Side-chain edits in a minibinder against a gammaproteobacterial thiol peroxidase

A phenylalanine on a helix of the thiol peroxidase marked the binding site, with a lysine and an arginine a turn further along and mixed acidic and nonpolar loops nearby. All structures and outcomes described here were computed, and none was checked by experiment.

Target sequence: MSVVTFLGSPVSIAGSLPTAGQIAPGFTLCTVDLSDITLADFKGKKVVLNIFPSIDTPVCATSVRTFNEVAASKENTVVLCISADLPFATKRFCSAENIHNVQTASLFRAPDFAENYGVAISDGPLAGLASRAVIVINEDGIVIHSELVNEITEEPSYETALSIL

Starting binder, 66 residues: MSEEDRELERQIREEAAKFRRILENILEFLRERSGNPAAREWIRWAEEDMRELDEGVREMIAELRS

Predicted structure:
Amino acid sequence: MSVVTFLGSPVSIAGSLPTAGQIAPGFTLCTVDLSDITLADFKGKKVVLNIFPSIDTPVCATSVRTFNEVAASKENTVVLCISADLPFATKRFCSAENIHNVQTASLFRAPDFAENYGVAISDGPLAGLASRAVIVINEDGIVIHSELVNEITEEPSYETALSIL
Amino acid sequence: MSEEDRELERQIREEAAKFRRILENILEFLRERSGNPAAREWIRWAEEDMRELDEGVREMIAELRS
Repeated sequence: MSVVTFLGSPVSIAGSLPTAGQIAPGFTLCTVDLSDITLADFKGKKVVLNIFPSIDTPVCATSVRTFNEVAASKENTVVLCISADLPFATKRFCSAENIHNVQTASLFRAPDFAENYGVAISDGPLAGLASRAVIVINEDGIVIHSELVNEITEEPSYETALSIL
Repeated sequence: MSEEDRELERQIREEAAKFRRILENILEFLRERSGNPAAREWIRWAEEDMRELDEGVREMIAELRS
């Protein structure tokens, strides 16, 4: 269990964030086409998990645009932007913002993901959403970077995550 | 419409109802803090998502039925 803040108010996070050197937990998430993707689908590639409460919030939108720009220049890398949004919301956002270099995935039918990755908001008004985190998984399924952002309204450390791609 | 499609429709409606309750809780929390500019930005987001939620659900269900 971890504690972060939302506008300075404490927020409890269930689970444990994976740390560098650990085997990344598996997952099955829902794409905008209502199909499933798994971590195993990306074996042989680096995978960036860009996790946030909801895509339409100001900081979340900025993180998606930032990773979208960088993903265009990185070989053998997949960026998954992950939230509890229903697929319609992420589909609409990506269309409106011309987001083509990252993939969005929804937790809406993946009840275990947020706790397995230590991002499950367990109390307060955001309970049920995922907190803000960035996790990088190497080609062999091993975590090589992770960050749980201390204040949910703040941006992650983009440079740190991107430097290892 | 297949039975699998009907089950997915029920799941979408159930998860949308949960998301609506989360948005309502977020708005209540933020409105008590509306003197904070960051809270006002998040209020605008939550209000827009609330207005669009029903239409988004209808769009997803229409795609299942097509």

The binder's first helix ran across target L34, F108 and the P125 to L129 loop. Its second crossed the target's S54 to P58 stretch and continued past F88, R92 and K91. Each trial edited the template, meaning the best design so far, and was compared with it. All edits refer to binder residues.

In trial 1, with A17V and E63Q, the binder ended up with better predicted binding. Late in the second helix, Q63 gave up a salt bridge to target K91, instead hydrogen-bonding to the backbone of target V32 and resting against L34. An amide can donate to a backbone carbonyl, as a carboxylate cannot. Position 17 had no steady contact before or after, so Q63 was the likelier contributor. Both edits entered the template.

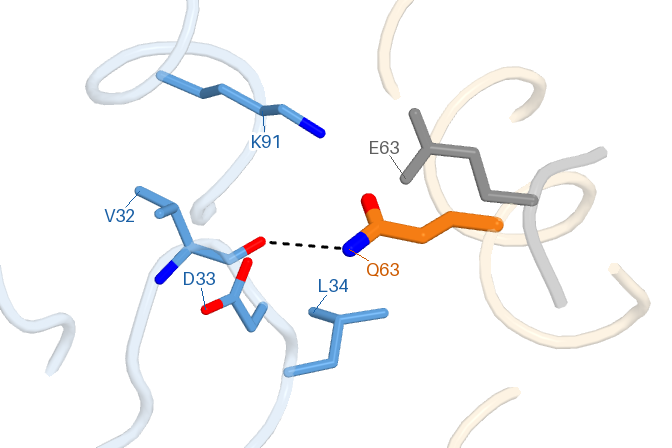
E63Q beside target V32, L34 and K91, with the old side chain gray, the new one orange and target residues blue. Throughout, dashed lines are the polar contacts of just the one model drawn; only those that persist from model to model count as bonds in the text.

In trial 2, E41L with Q63Y reduced predicted binding. Leucine met target P58 as the glutamate had. Y63 still lay against target L34 but lacked the hydrogen bond to V32, a plausible source of the decline. The template was unchanged.

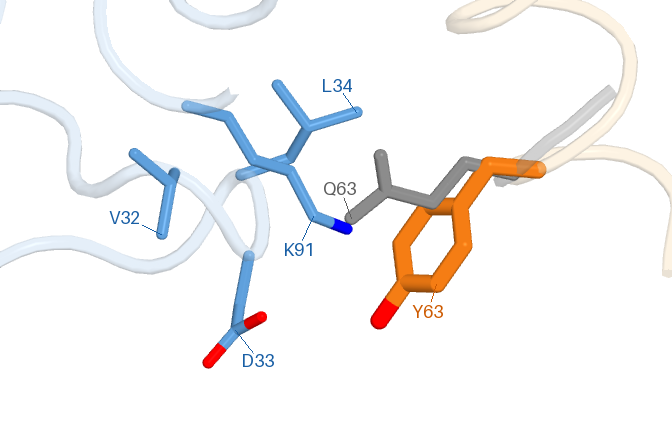
Q63Y near target V32, L34 and K91.

Trial 3 combined A16W, F19P, I22W and Q63F, which tended to worsen predicted binding severely. The complex could not be modelled reliably, leaving no new contacts to read. F19 had covered target L129, and I22 both G128 and L129. Proline may have disrupted the first helix, or the tryptophans may have crowded it. All four edits were dropped.

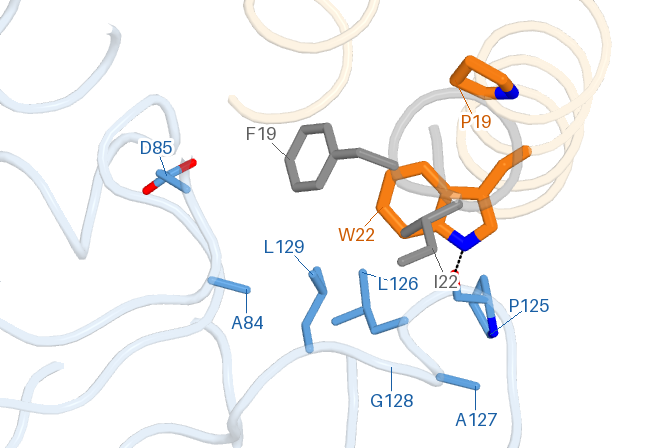
I22W and F19P near target A84, D85 and P125 to L129.

Trial 4, E59M, was probably a neutral change in predicted binding. The salt bridge to target R92 disappeared, and methionine found no lasting partner. That bridge therefore seemed dispensable, perhaps because binder E52 also paired with R92. The template kept E59.

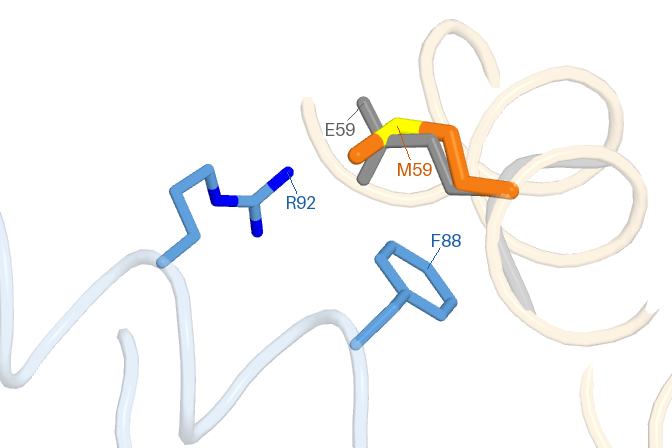
E59M near target F88 and R92.

As for trial 5, with E59A, M60L and I61V, the binder was predicted to bind about as well as before. Position 59 again lost its salt bridge. L60 retained target P87 and F88 while exchanging L86 for L34, apparently an even nonpolar trade, and position 61 stayed off the interface. None was adopted.

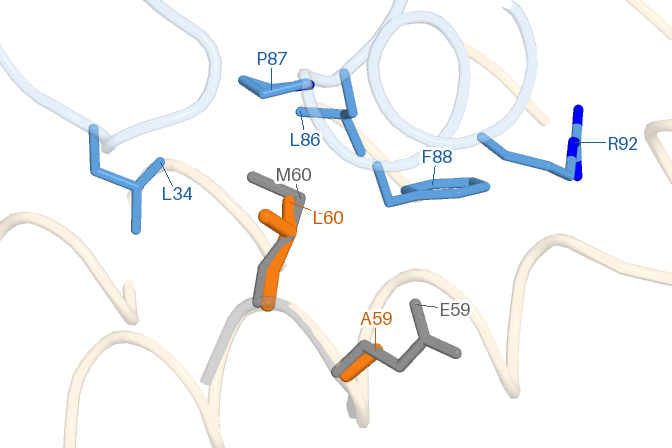
M60L and E59A among target L34, L86, P87, F88 and R92.

In trial 6, I22Q, I26L and L53I sharply reduced predicted binding. Q22 hydrogen-bonded to the backbone of target A127 but left G128, L26 shifted from target P125 toward F6, and I53 only grazed F88. Binder F19 also lost target L129. The new bond seemingly could not offset the poorer nonpolar fit, and the set was discarded.

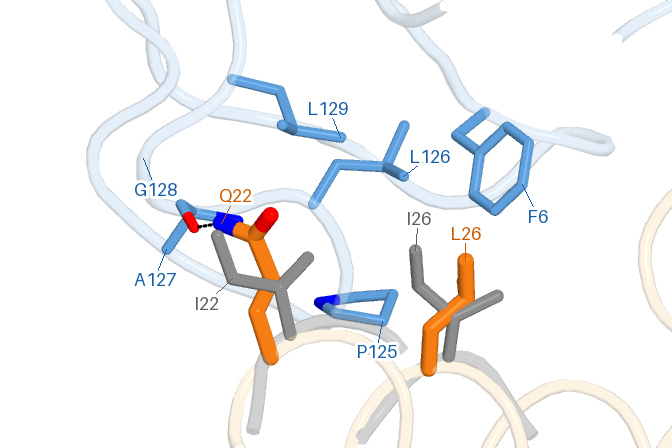
I22Q and I26L near target F6 and P125 to L129.

Trial 7 brought F29S, L53M and M60W, which tended to worsen predicted binding. W60 extended its reach to target L34 and F108. However, S29 lost target F6, M53 hardly reached F88, and binder Q63 lost both V32 and L34. Added bulk at one position did not appear to repay losses elsewhere, and the template stood.

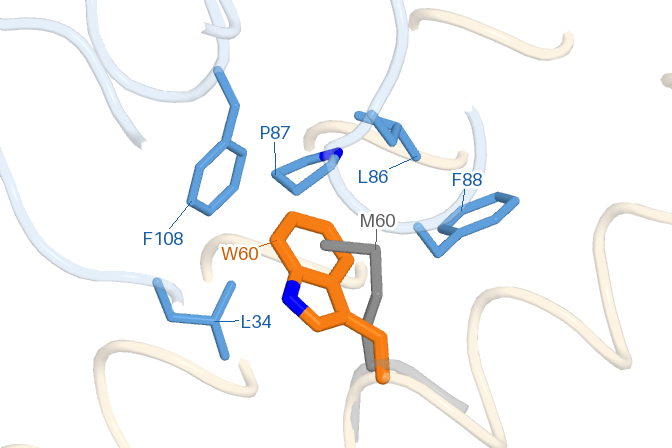
M60W among target L34, L86, P87, F88 and F108.

Trial 8, comprising W45Y, M60L and Q63M, gave what was probably a much worse binder by prediction. Y45 lost tryptophan's hydrogen bond to target S54 and reached P58, while L60 behaved as in trial 5. M63 lay against target D33 and L34 but could not donate a hydrogen bond to V32. Either lost bond might have mattered. The edits were not kept.

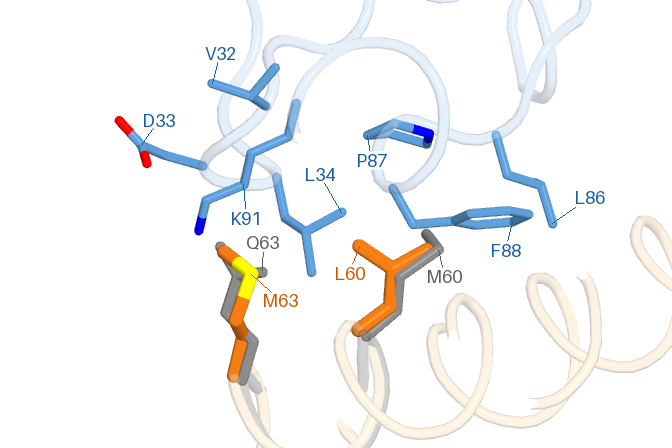
M60L and Q63M near target V32 to L34, L86 to F88 and K91.

With A39N, V57E and E59R in trial 9, predicted binding ended up far worse. N39 skimmed target L7 much as alanine had. E57 put a charge where valine had brushed target L86 and F88, and R59 lay against F88, replacing the R92 salt bridge with a like charge. Binder W45 and Q63 also lost their hydrogen bonds. Since removing the bridge had been tolerated, the new charges were likelier causes. None was retained.

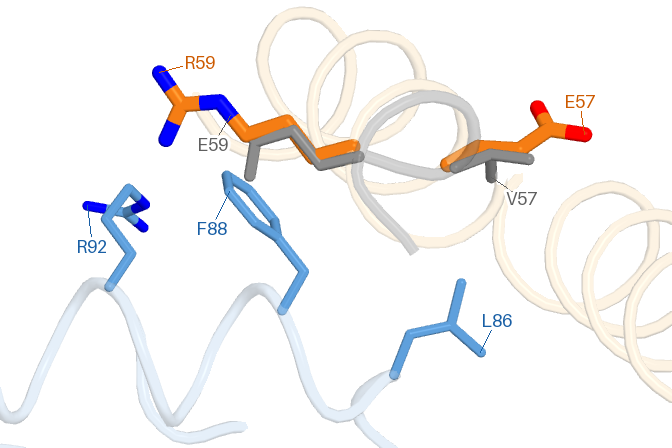
E59R and V57E near target L86, F88 and R92.

In trial 10, D49E did not appreciably alter predicted binding. Midway along the second helix, the aspartate had sat close to target D56 and D85, both also acidic. Glutamate cleared D85 but remained near D56, so repulsion presumably persisted. The template was left alone.

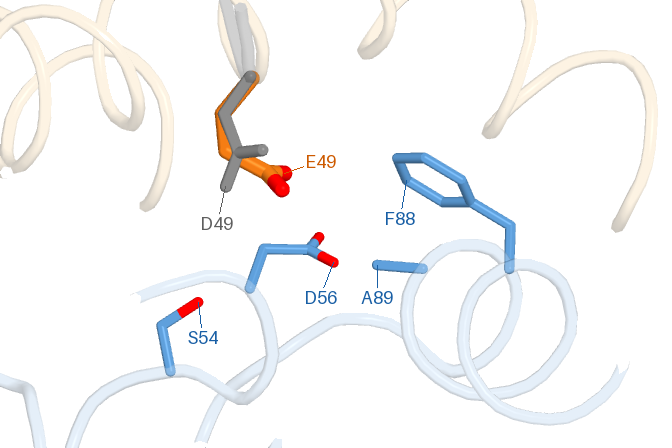
D49E near target S54, D56, F88 and A89.

Trial 11 made D49S, which tended to improve predicted binding. Serine formed no steady contact, but the like charge beside target D56 and D85 was gone, and binder W42 gained target L126 and I152. Together with trial 10, this suggested that removing the charge mattered more than moving it. S49 joined the template.

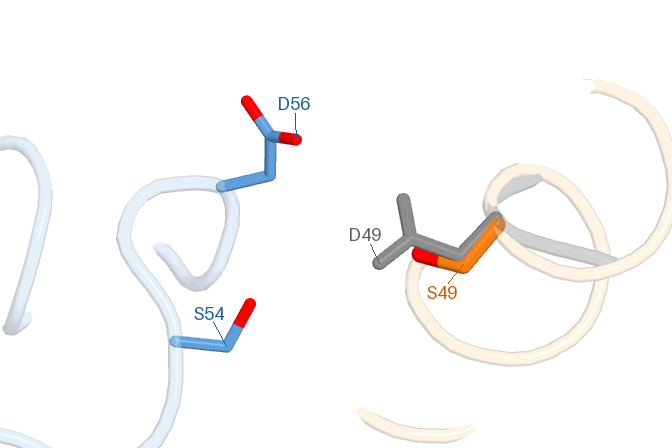
D49S beside target S54 and D56.

Trial 12, G56V, probably made a far worse binder, as modelled. Glycine had only skirted target F88 and R92, whereas valine pressed against those and L86 and A89. Meanwhile binder L53 lost F88, E52 lost its bridge to R92 and approached target D56, and Q63 lost its hydrogen bond. The branched side chain seemed to wedge the second helix out of place, so glycine stayed.

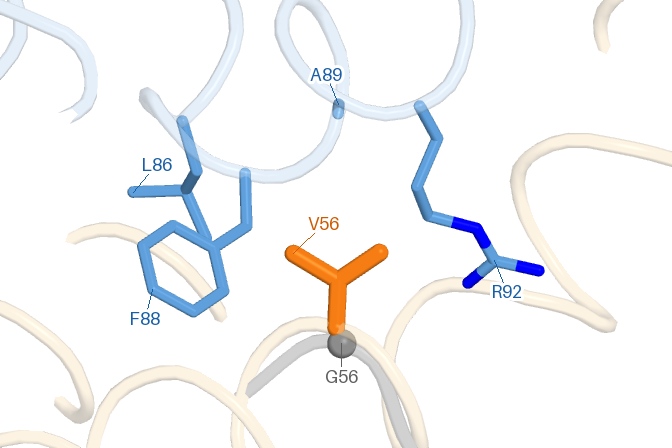
G56V against target L86, F88, A89 and R92.

After Q11D, W45Y and L64V in trial 13, the binder ended up with better predicted binding. In the first helix, D11 turned a glancing contact with target R109 into a salt bridge. Y45 again traded target S54 for P58, and V64 remained at the fringe of L34. The new charge pair was a plausible contributor, and tyrosine alone now seemed unlikely to explain trial 8. All three were carried forward.

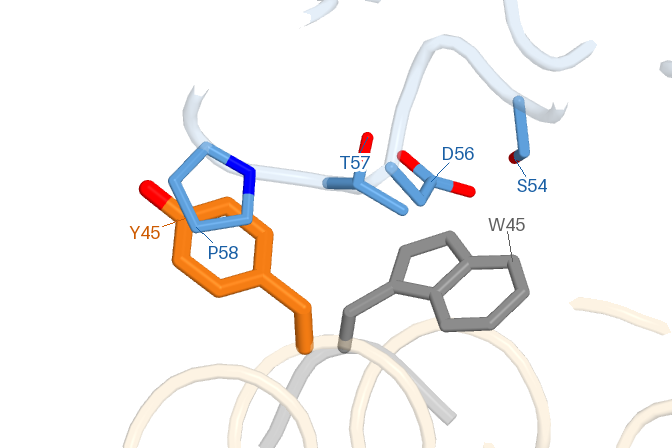
W45Y near target S54, D56, T57 and P58.

In trial 14, E15I, Y45N and G56V reduced predicted binding. I15 kept the glutamate's contacts with target L86 and F108. N45 kept those of tyrosine and added a hydrogen bond to the backbone of target D56. V56 again pushed in as binder L53 lost F88, making it the main suspect given trial 12. The template was retained.

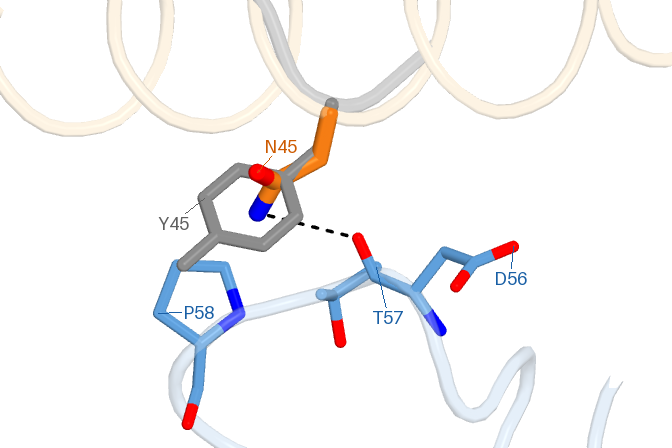
Y45N beside target D56, T57 and P58.

Trial 15 introduced I12V, E15Q, A38T and M60Q, which tended to improve predicted binding. V12 added target L86 to its contact with F108, and T38 settled against target L7 and T153, where alanine had merely brushed L7. Q15 hydrogen-bonded to the backbone of target A84 while keeping L86 and F108. Q60 did likewise with the backbone of F88, keeping P87 but leaving L86. Glutamine's combination of a nonpolar stem and polar tip may have suited both places, though no edit was isolated. All four were adopted.

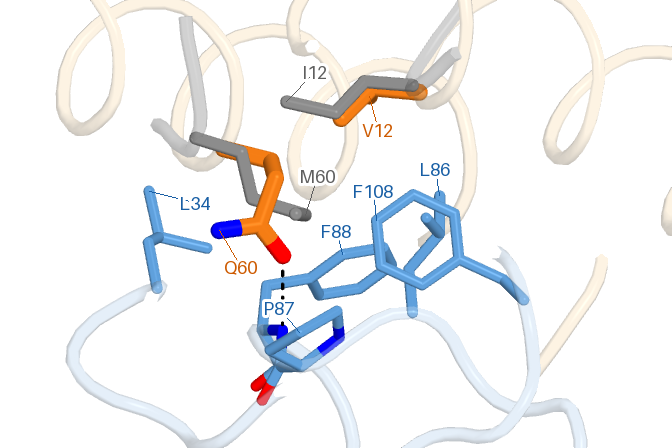
M60Q and I12V near target L34, L86, P87, F88 and F108.

Trial 16, with N25I, E41Y and W42Y, was predicted to give what was probably a far worse binder. No dependable bound arrangement emerged. N25 had touched target P125 and E41 had touched P58, while W42 had spanned F6, T57, P58 and T153. Shrinking that broad ring may have been costly, but no contacts were available to confirm it. The edits were rejected.

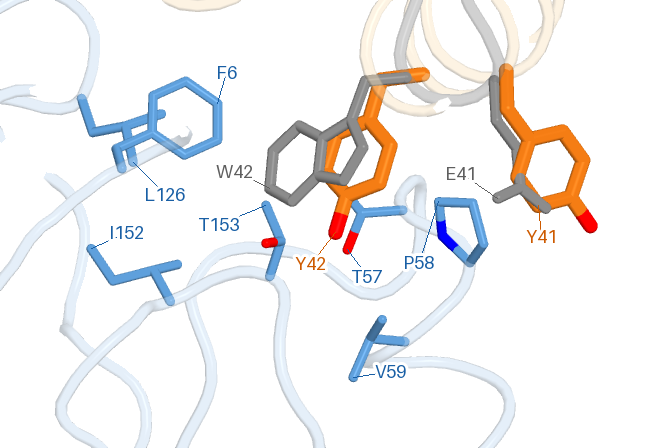
W42Y and E41Y near target F6, T57, P58, L126 and T153.

The best design was that of trial 15, with a confidently modelled interface and far better predicted binding than the start. It carried Q11D, I12V, E15Q, A17V, A38T, W45Y, D49S, E63Q, M60Q and L64V.

Final sequence: MSEEDRELERDVREQAVKFRRILENILEFLRERSGNPTAREWIRYAEESMRELDEGVREQIAQVRS

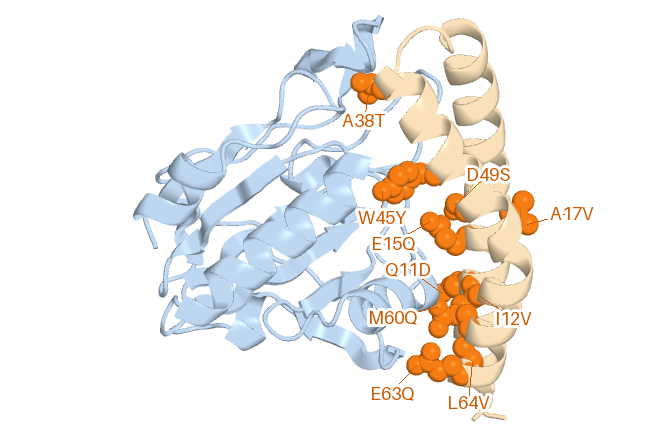
The final complex, with the target pale blue, the binder pale orange and side chains that differ from the start as orange spheres.

Overall, the predictions favored nonpolar coverage along both binder helices. L8 and V12 lay over target F108, and F19, I22, I26 and F29 followed the P125 to L129 loop toward F6. The aromatic W42 and Y45 covered target T57 and P58, and L53 met F88. Around these, the favored designs placed glutamines at binder positions 15, 60 and 63 to reach the target backbone at A84, F88 and V32, and acids at 11 and 52 to pair with target R109 and R92. Most of these preferences were inferred from grouped edits.

The clearest lessons came from single edits. The predictions favored a small neutral residue at binder position 49, where serine ultimately hydrogen-bonded to target D56, and glycine over valine at 56, while the salt bridge from 59 was optional. They argued against an acid facing target D56 and D85 and against bulk wedged beside F88. Less certainly, they also disfavored proline within the first helix, new charges at 57 or 59, and loss of the amide at 63.